User: The target is a Rieske domain-containing protein from Imperialibacter.

Target sequence: MIAPIQIWNRVTYPTINSIFAVGLVDMILKKFSWHLWLLIFVLGWSACAPDPSCSDIYLPYVTASFYTVNDAGVETVESVQLDSLWADDADTLLYADTTLSIYGLYVNPEAASTTYHFCLNDTCNSVTFMYDRKEYLISPECGPRFRFQNLTTGFEGFYDSVIVNKPELTLLGEVNVKIYR

Starting minibinder: MKSYKKYQKLMPELQIASDKIIKEIIKILKEEGIDDKELKEIYAALSKILLEIAHEYIAIKIKQEQ

Here is the predicted structure of the unmutated complex.
């Protein structure tokens, strides 16, 4: 009959393993405490991010950039000087004597289109932005929201082309329209 | 919407103001020896970033008015 070894398990094995485990855990926790504080700090910054479920805009805008293409087919973004920039539905001149690389142009949320006039040295180019307005619910707390999408363009004047690059009128992302002059 | 006309005008004001800052940055980069092709790309990128910030500012103002 083999005697039970329960006393040895309780006194010898668990106690020694417990001492080593506590020492290892304590050493790891001390070594990691700085990193844990840094991790909590980083996660706290993420928790301060805006709520994207209510971030959809009611004010649609179109970003327009100007490009030239050389003989090798390489596109280069350009700053464009304008004497004036105005919209058919604006009460006042919007830009005067400006040179900008990109233009942020609000469009009428109550209309299906908005036309802007880009004028330099008595020469004007007009660009018409046409878009769809779609109503949807993000959440009951946010109420109904509108998205503006399916952007298309027409133009009259001396530009080579006006290309829709991003048809959604959203806050972030690529420019909506590329104007090749 | 009544605010459309207000914000249609406000965006140009914000862009013109921020463009003065961008042009100072481009001047410094030119003095550091950045070539003109790269300066055009950097200017366009900075202009887009500040335009997006201006739009966010306008969007926040609209939310506060509601």
């Amino acid at each position: 009959m083999i005697a039970p070894i329960q006393i040895w398990n309780r006194v010898t094995y668990p106690t020694i393993n417990s001492i080593f485990a506590v020492g290892l855990v304590d050493m790891i926790l001390k070594k990691f405490s700085w990193h844990l504080w840094l991790l909590i700090f980083v996660l706290g910054w993420s928790a301060c991010a805006p709520d994207p479920s209510c971030s959809d805009i009611y004010l649609p805008y179109v970003t327009a950039s100007f490009y030239t293409v050389n003989d090798a087919g390489v596109e280069t973004v350009e700053s464009v000087q304008l004497d004036s920039l105005w919209a058919d539905d604006a009460d006042t001149l919007l830009y005067a004597d400006t040179t900008l690389s990109i233009y942020g142009l609000y469009v009428n949320p109550e209309a299906a289109s908005t036309t802007y006039h880009f004028c330099l040295n008595d020469t004007c180019n007009s660009v018409t932005f046409m878009y769809d307005r779609k109503e949807y619910l993000i959440s009951p707390e946010c109420g109904p929201r509108f998205r503006f999408q399916n952007l298309t363009t027409g133009f009259e004047g001396f530009y080579d082309s006006v290309i829709v690059n991003k048809p959604e009128l959203t806050l972030l992302g690529e420019v909506n329209v590329k104007i090749y002059r | 919407m009544k605010s459309y006309k207000k914000y249609q005008k406000l965006m140009p004001e914000l862009q013109i103001a921020s463009d003065k800052i961008i042009k100072e940055i481009i001047k410094i980069l030119k003095e550091e020896g950045i070539d003109d092709k790269e300066l055009k790309e950097i200017y366009a990128a900075l202009s887009k970033i500040l335009l997006e910030i201006a739009h966010e500012y306008i969007a926040i103002k609209i939310k506060q008015e509601q």

Advisor: All structures and changes in binding described here come from computation, not measurement.

User: The first mutant changes the binder's Lys23 to Arg, Ser47 to Ile and Ile62 to His. On the target, these respectively hydrogen-bond to Thr99's backbone, graze Ser101 and Ile102, and touch Leu59. What happens?

Advisor: Predicted affinity is much lower. Arg23 and His62 keep those partners and Ile47 meets target Ile102, while binder Leu51 loses target Tyr61 and Thr63. The contacts reveal no clear cause.

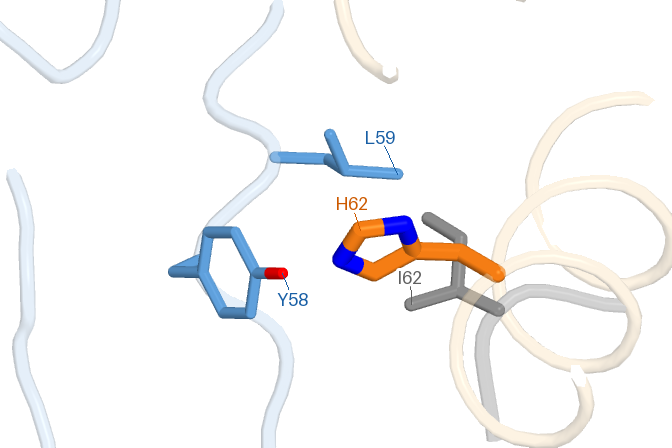
Ile62 to His beside target Tyr58 and Leu59, with the old side chain gray, the new one orange and target residues blue. Dashes in these pictures mark polar contacts in a single prediction; a bond that most other predictions lack is treated as absent in the text.

User: What about Gln15 to Gly, Tyr43 to Phe and Lys63 to Arg? Gln15 hydrogen-bonds to target Tyr95 and the backbone of Ile102 and Gly104, Tyr43 bonds to Thr99's backbone, and Lys63 brushes Cys54.

Advisor: This is a far poorer predicted binder. Phe43 lies against target Ser79, Thr99 and Leu100, and Arg63 meets Ser55. Losing the glutamine amide and tyrosine hydroxyl removes their hydrogen bonds, a likely cost, and glycine may also weaken the helix.

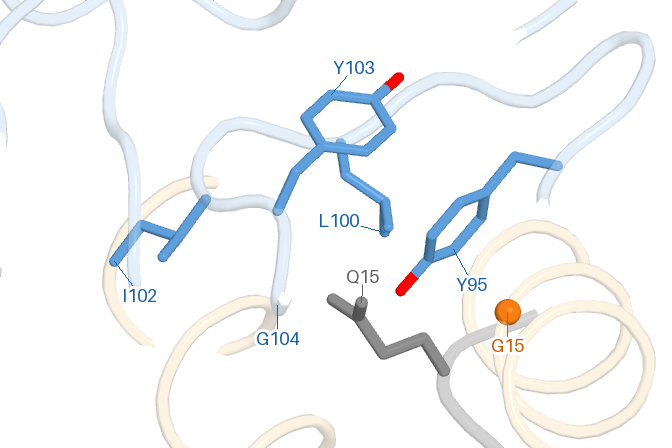
Gln15 to Gly near target Tyr95, Ile102 and Gly104.

User: And Gln15 to Tyr, Tyr43 to Arg and Glu52 to Arg? The first two make those same bonds, and Glu52 touches target Leu172.

Advisor: The combination is computed to be strongly unfavorable. The binder shifts, Tyr15 lies along target residues 102 to 104, and neither arginine holds a firm contact. A ring probably cannot replace glutamine's compact hydrogen-bond donor and acceptor.

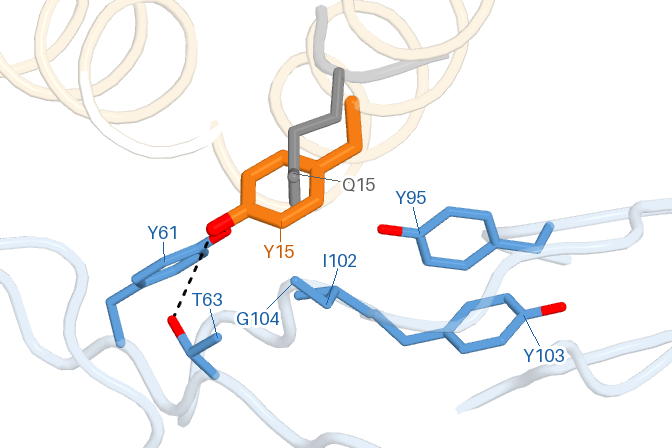
Gln15 to Tyr near target Tyr95 and Ile102, with the old binder laid onto the new pose.

User: Next come Lys9 to Gln, Asp19 to Ala and Leu51 to Gln. Lys9 skims target Thr92 and Leu94, Asp19 touches Leu100, and Leu51 covers Tyr61, Thr63, Ile102 and Gly104.

Advisor: Predicted binding is about unchanged, so the starting sequence remains the working design. Gln9 reaches target Leu93, Ala19 touches Thr98 and Leu100, and Gln51 bonds to Gly104's backbone, perhaps offsetting lost hydrophobic contact.

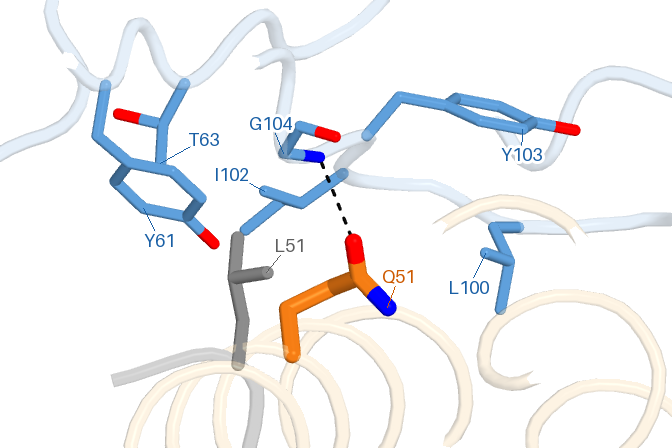
Leu51 to Gln near target Tyr61, Ile102 and Gly104.

User: How about Lys40 to Met, Glu41 to Ala and Leu51 to Ser? Lys40 forms a salt bridge with target Glu78, Glu41 grazes Val77, and Leu51 covers the same patch.

Advisor: Predicted affinity hardly moves, and the mutant is not kept. Met40 touches target Glu78 and Ser79, Ala41 has no partner, and Ser51 makes a backbone hydrogen bond with Tyr61. Neither the salt bridge nor leucine's bulk appears essential.

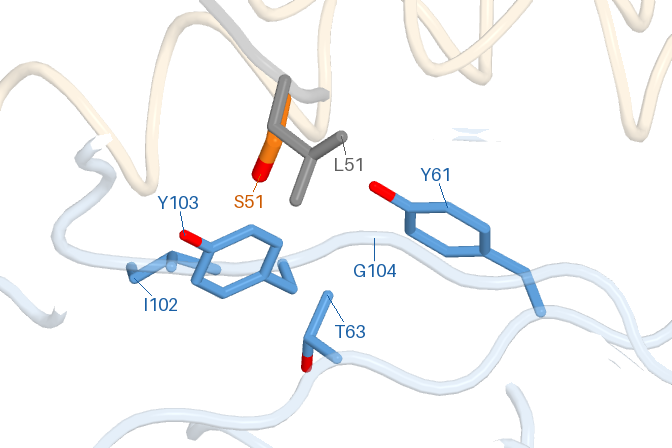
Leu51 to Ser near target Tyr61 and Thr63.

User: What of Tyr4 to Ala, Tyr7 to Trp and Lys63 to Arg? Tyr4 hydrogen-bonds to target Asp89 and Asn108's backbone and covers Tyr106 through Pro109. The other two touch only lightly.

Advisor: These replacements are predicted to impair binding. Ala4 retains only target Tyr106, and binder Gln8 loses its bonds to target Asp89 and Tyr116. New hydrogen bonds from Trp7 to target Tyr61 and Arg63 to Ser55 apparently cannot compensate.

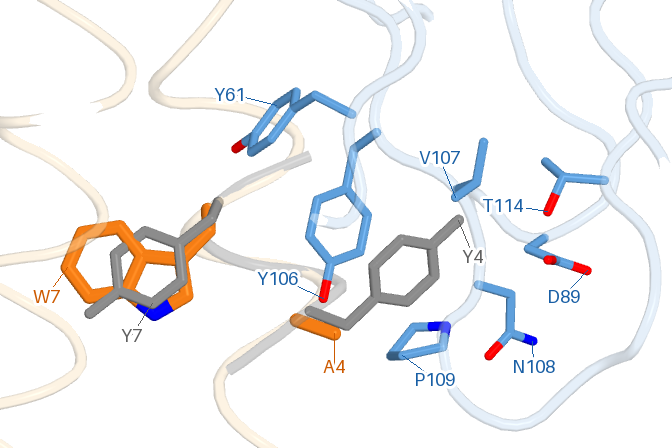
Tyr4 to Ala and Tyr7 to Trp near target Tyr61, Asp89 and Tyr106.

User: Consider Gln8 to Lys, Gln15 to Lys and Glu52 to Trp. Gln8 bonds to target Asp89 and Tyr116, Gln15 to Tyr95 and nearby backbone, and Glu52 touches Leu172.

Advisor: Predicted affinity is far lower. The complex cannot be modelled with confidence, leaving the new contacts unknown. Lysine donates hydrogen bonds but cannot accept them, so it may substitute poorly for either glutamine.

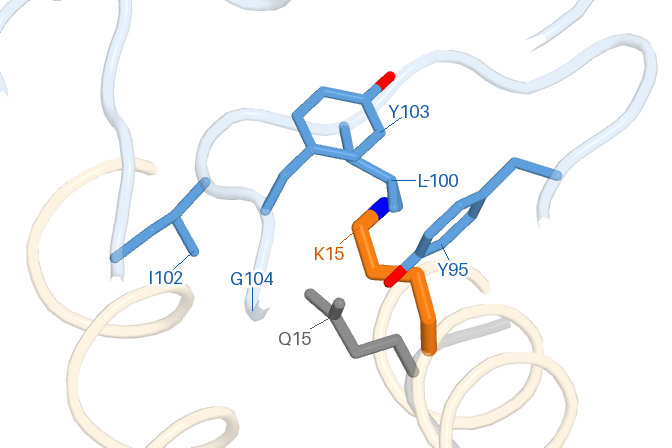
Gln15 to Lys near target Tyr95 and Ile102, with the mutant laid onto the earlier design's pose.

User: And Ile16 to Trp, Ala44 to Leu and Glu56 to Ile? These touch target Thr98, Val77 and Leu171, respectively.

Advisor: The set is computed to be roughly neutral and is not adopted. Leu44 adds target Ser101 and Ile102, Ile56 keeps Leu171, and Trp16 only grazes Thr98. There seems to be room at position 44, without an evident reward for filling it.

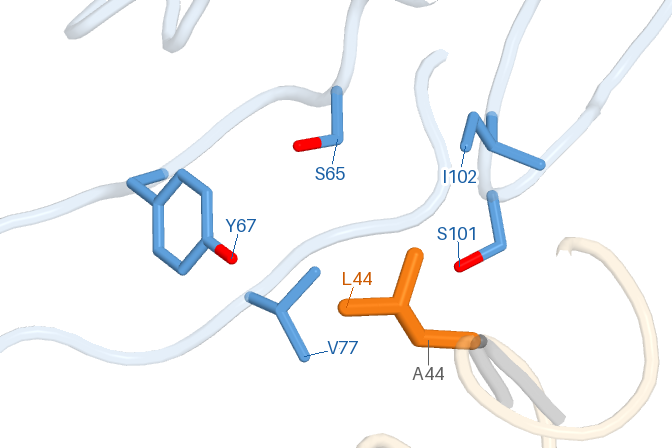
Ala44 to Leu near target Val77, Ser101 and Ile102.

User: What about Ile16 to Leu, Ser47 to Thr and Lys63 to Tyr? Ile16 touches target Thr98, Ser47 grazes Ser101 and Ile102, and Lys63 brushes Cys54.

Advisor: This mutant is a better predicted binder and becomes the working design. Leu16 spans target Tyr95 and Thr98, Tyr63 meets Ser55, and Thr47 remains marginal. Binder Met11 also gains target Tyr61. Closer hydrophobic contact may help, though no replacement can be credited alone.

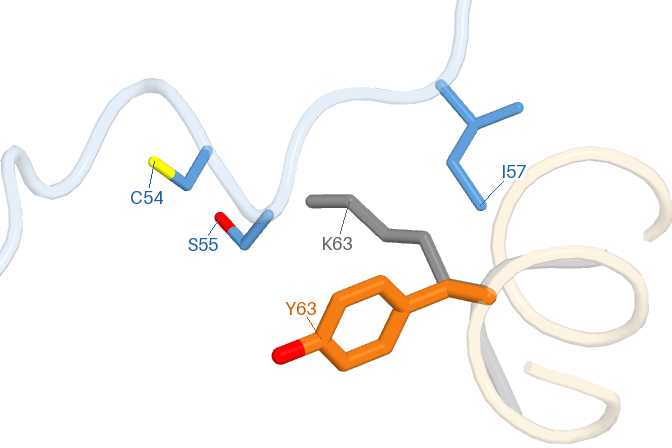
Lys63 to Tyr near target Cys54, Ser55 and Ile57.

User: Next are Tyr7 to Arg, Ile60 to Glu and Tyr63 to Lys. Tyr7 skims target Tyr106, Ile60 has no steady partner, and Tyr63 touches Ser55.

Advisor: Together they are predicted to improve binding, giving a new working design. Arg7 rests on target Tyr106, while Glu60 and Lys63 make no lasting contact. Arginine's positive charge may suit the aromatic ring, and Tyr63 seems dispensable.

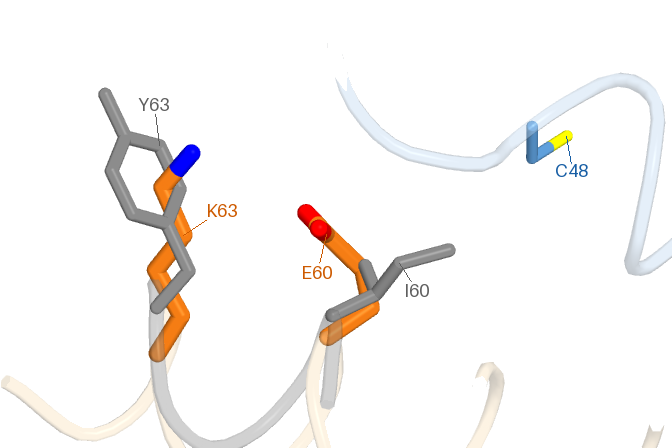
Tyr63 to Lys and Ile60 to Glu with target Cys48, the old binder laid onto the new pose.

User: How do Leu16 to Phe, Glu52 to Asp and His55 to Phe fare? Leu16 spans target Tyr95 and Thr98, Glu52 now touches Leu171, and His55 bonds to Tyr106 while contacting Leu59 through Tyr61.

Advisor: They are computed to be highly unfavorable. Phe55 touches target Tyr106 but cannot hydrogen-bond to it, Phe16 loses Tyr95, and the shorter Asp52 scarcely reaches Leu171. Any of these losses could contribute.

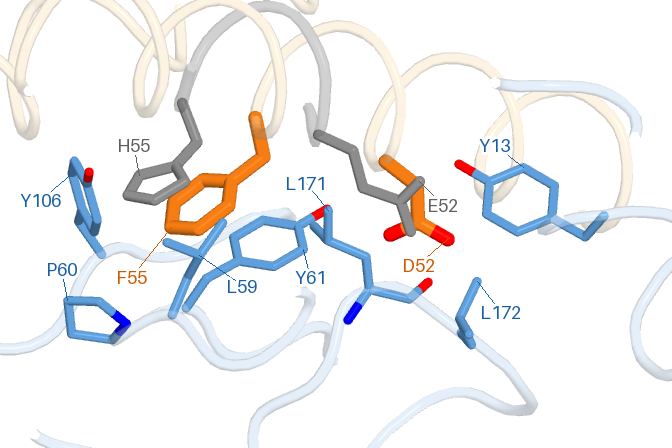
His55 to Phe and Glu52 to Asp near target Tyr61, Tyr106 and Leu171.

User: And Tyr4 to Leu, Lys5 to Arg and Glu56 to Asp? Tyr4 bonds to target Asp89 and covers Tyr106 through Pro109, Lys5 bonds to Asp89's backbone, and Glu56 now lacks a partner.

Advisor: Predicted affinity is lower. The binder shifts, and although Arg5 forms a salt bridge with target Asp91, Leu4 loses Val107, Pro109 and the hydrogen bond. Hydrophobicity alone probably falls short here.

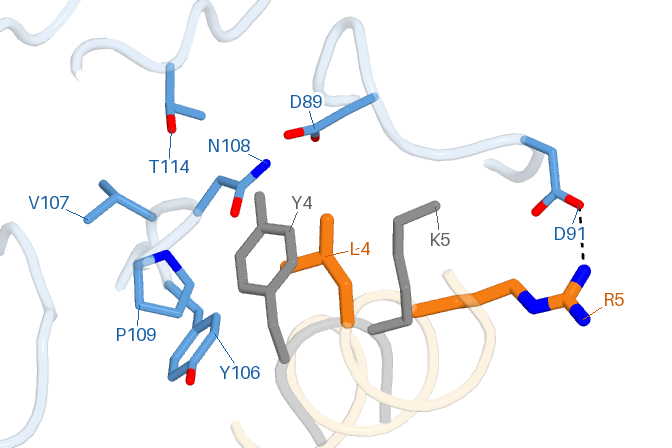
Tyr4 to Leu and Lys5 to Arg near target Asp89, Asp91 and Pro109.

User: What of Tyr4 to Trp, Met11 to Leu and Leu16 to Ile? Tyr4 sits as before, Met11 touches target Tyr61 and Tyr106, and Leu16 spans Tyr95 and Thr98.

Advisor: The result is a much poorer predicted binder. Ile16 keeps both partners, but Leu11 trades target Tyr61 for Gly104, and Trp4 loses Tyr106 and Val107. Neither Trp4 nor binder Gln8 bonds to target Asp89, suggesting that tyrosine's shape and hydroxyl organize this site.

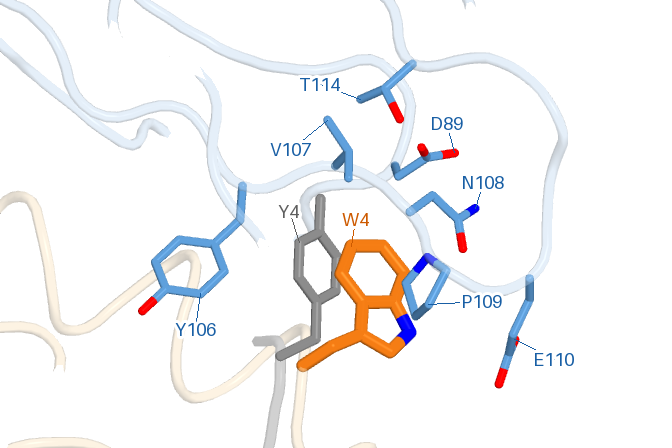
Tyr4 to Trp near target Asp89, Asn108 and Pro109.

User: How about Leu16 to Phe, Lys23 to Ala and Tyr43 to Arg? Leu16 has the same partners, Lys23 bonds to target Thr99's backbone, and Tyr43 touches Ser101.

Advisor: These are predicted to impair binding severely. Arg43 bonds to target Thr99's backbone, but Ala23 loses contact and Phe16 only skims Ala96 through Thr98. The hold on this stretch probably loosens.

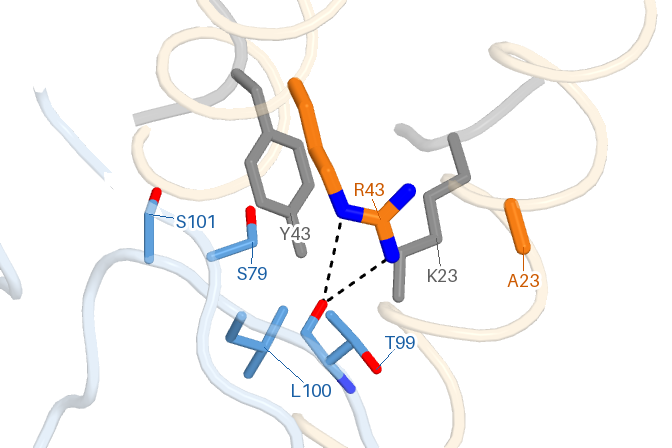
Tyr43 to Arg and Lys23 to Ala near target Thr99 and Ser101.

User: And Gln8 to Leu, Ile21 to Leu and Ala54 to Gly? Gln8 bonds to target Asp89 and Tyr116, while the others have no steady target contact.

Advisor: The change is computed to be unfavorable. Leu8 touches target Asp89, Ala90 and Leu94 without hydrogen bonding, a plausible cost. Leu21 and Gly54 stay off the interface, though glycine could destabilize its helix.

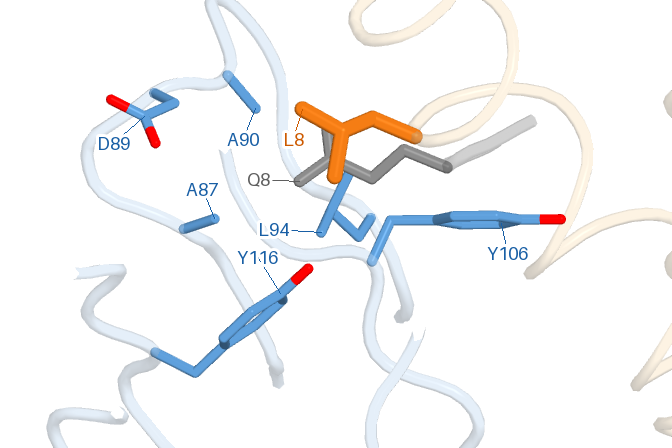
Gln8 to Leu near target Asp89, Leu94 and Tyr116.

User: Which design comes out best, and what does this target want?

Advisor: The best is the working design carrying Tyr7 to Arg, Ile16 to Leu, Ser47 to Thr and Ile60 to Glu. Its predicted affinity is far higher than the starting design's, and its interface is modelled with confidence.

Final sequence: MKSYKKRQKLMPELQLASDKIIKEIIKILKEEGIDDKELKEIYAALTKILLEIAHEYIAEKIKQEQ

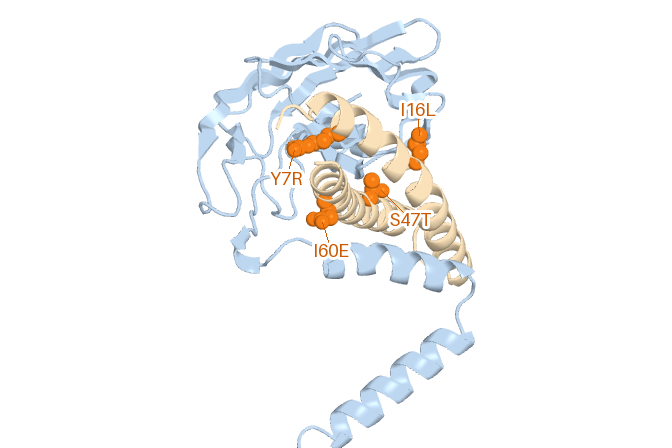
The final complex, with the target pale blue, the binder pale orange and side chains differing from the start as orange spheres.

The predictions favor side chains that combine close fit with hydrogen bonding, though every mutant carries several replacements, so individual roles are inferred. On the binder's first helix, they favor Tyr4 and Gln8 at target Asp89, and Gln15 between target Tyr95 and Ile102's backbone. Around these, Arg7 and Met11 suit target Tyr106, Leu16 suits Tyr95 and Thr98, and Lys23 reaches Thr99's backbone. On the second helix, they favor Tyr43 against target Ser101, Glu52 beside Leu171, and His55 bonded to Tyr106.

Binder positions 19, 40, 44 and 51 appear more tolerant. The predictions argue against replacing Tyr4, Gln8, Gln15, Tyr43 or Glu52, and against giving up a hydrogen-bonding group there or at His55 for a purely hydrophobic side chain.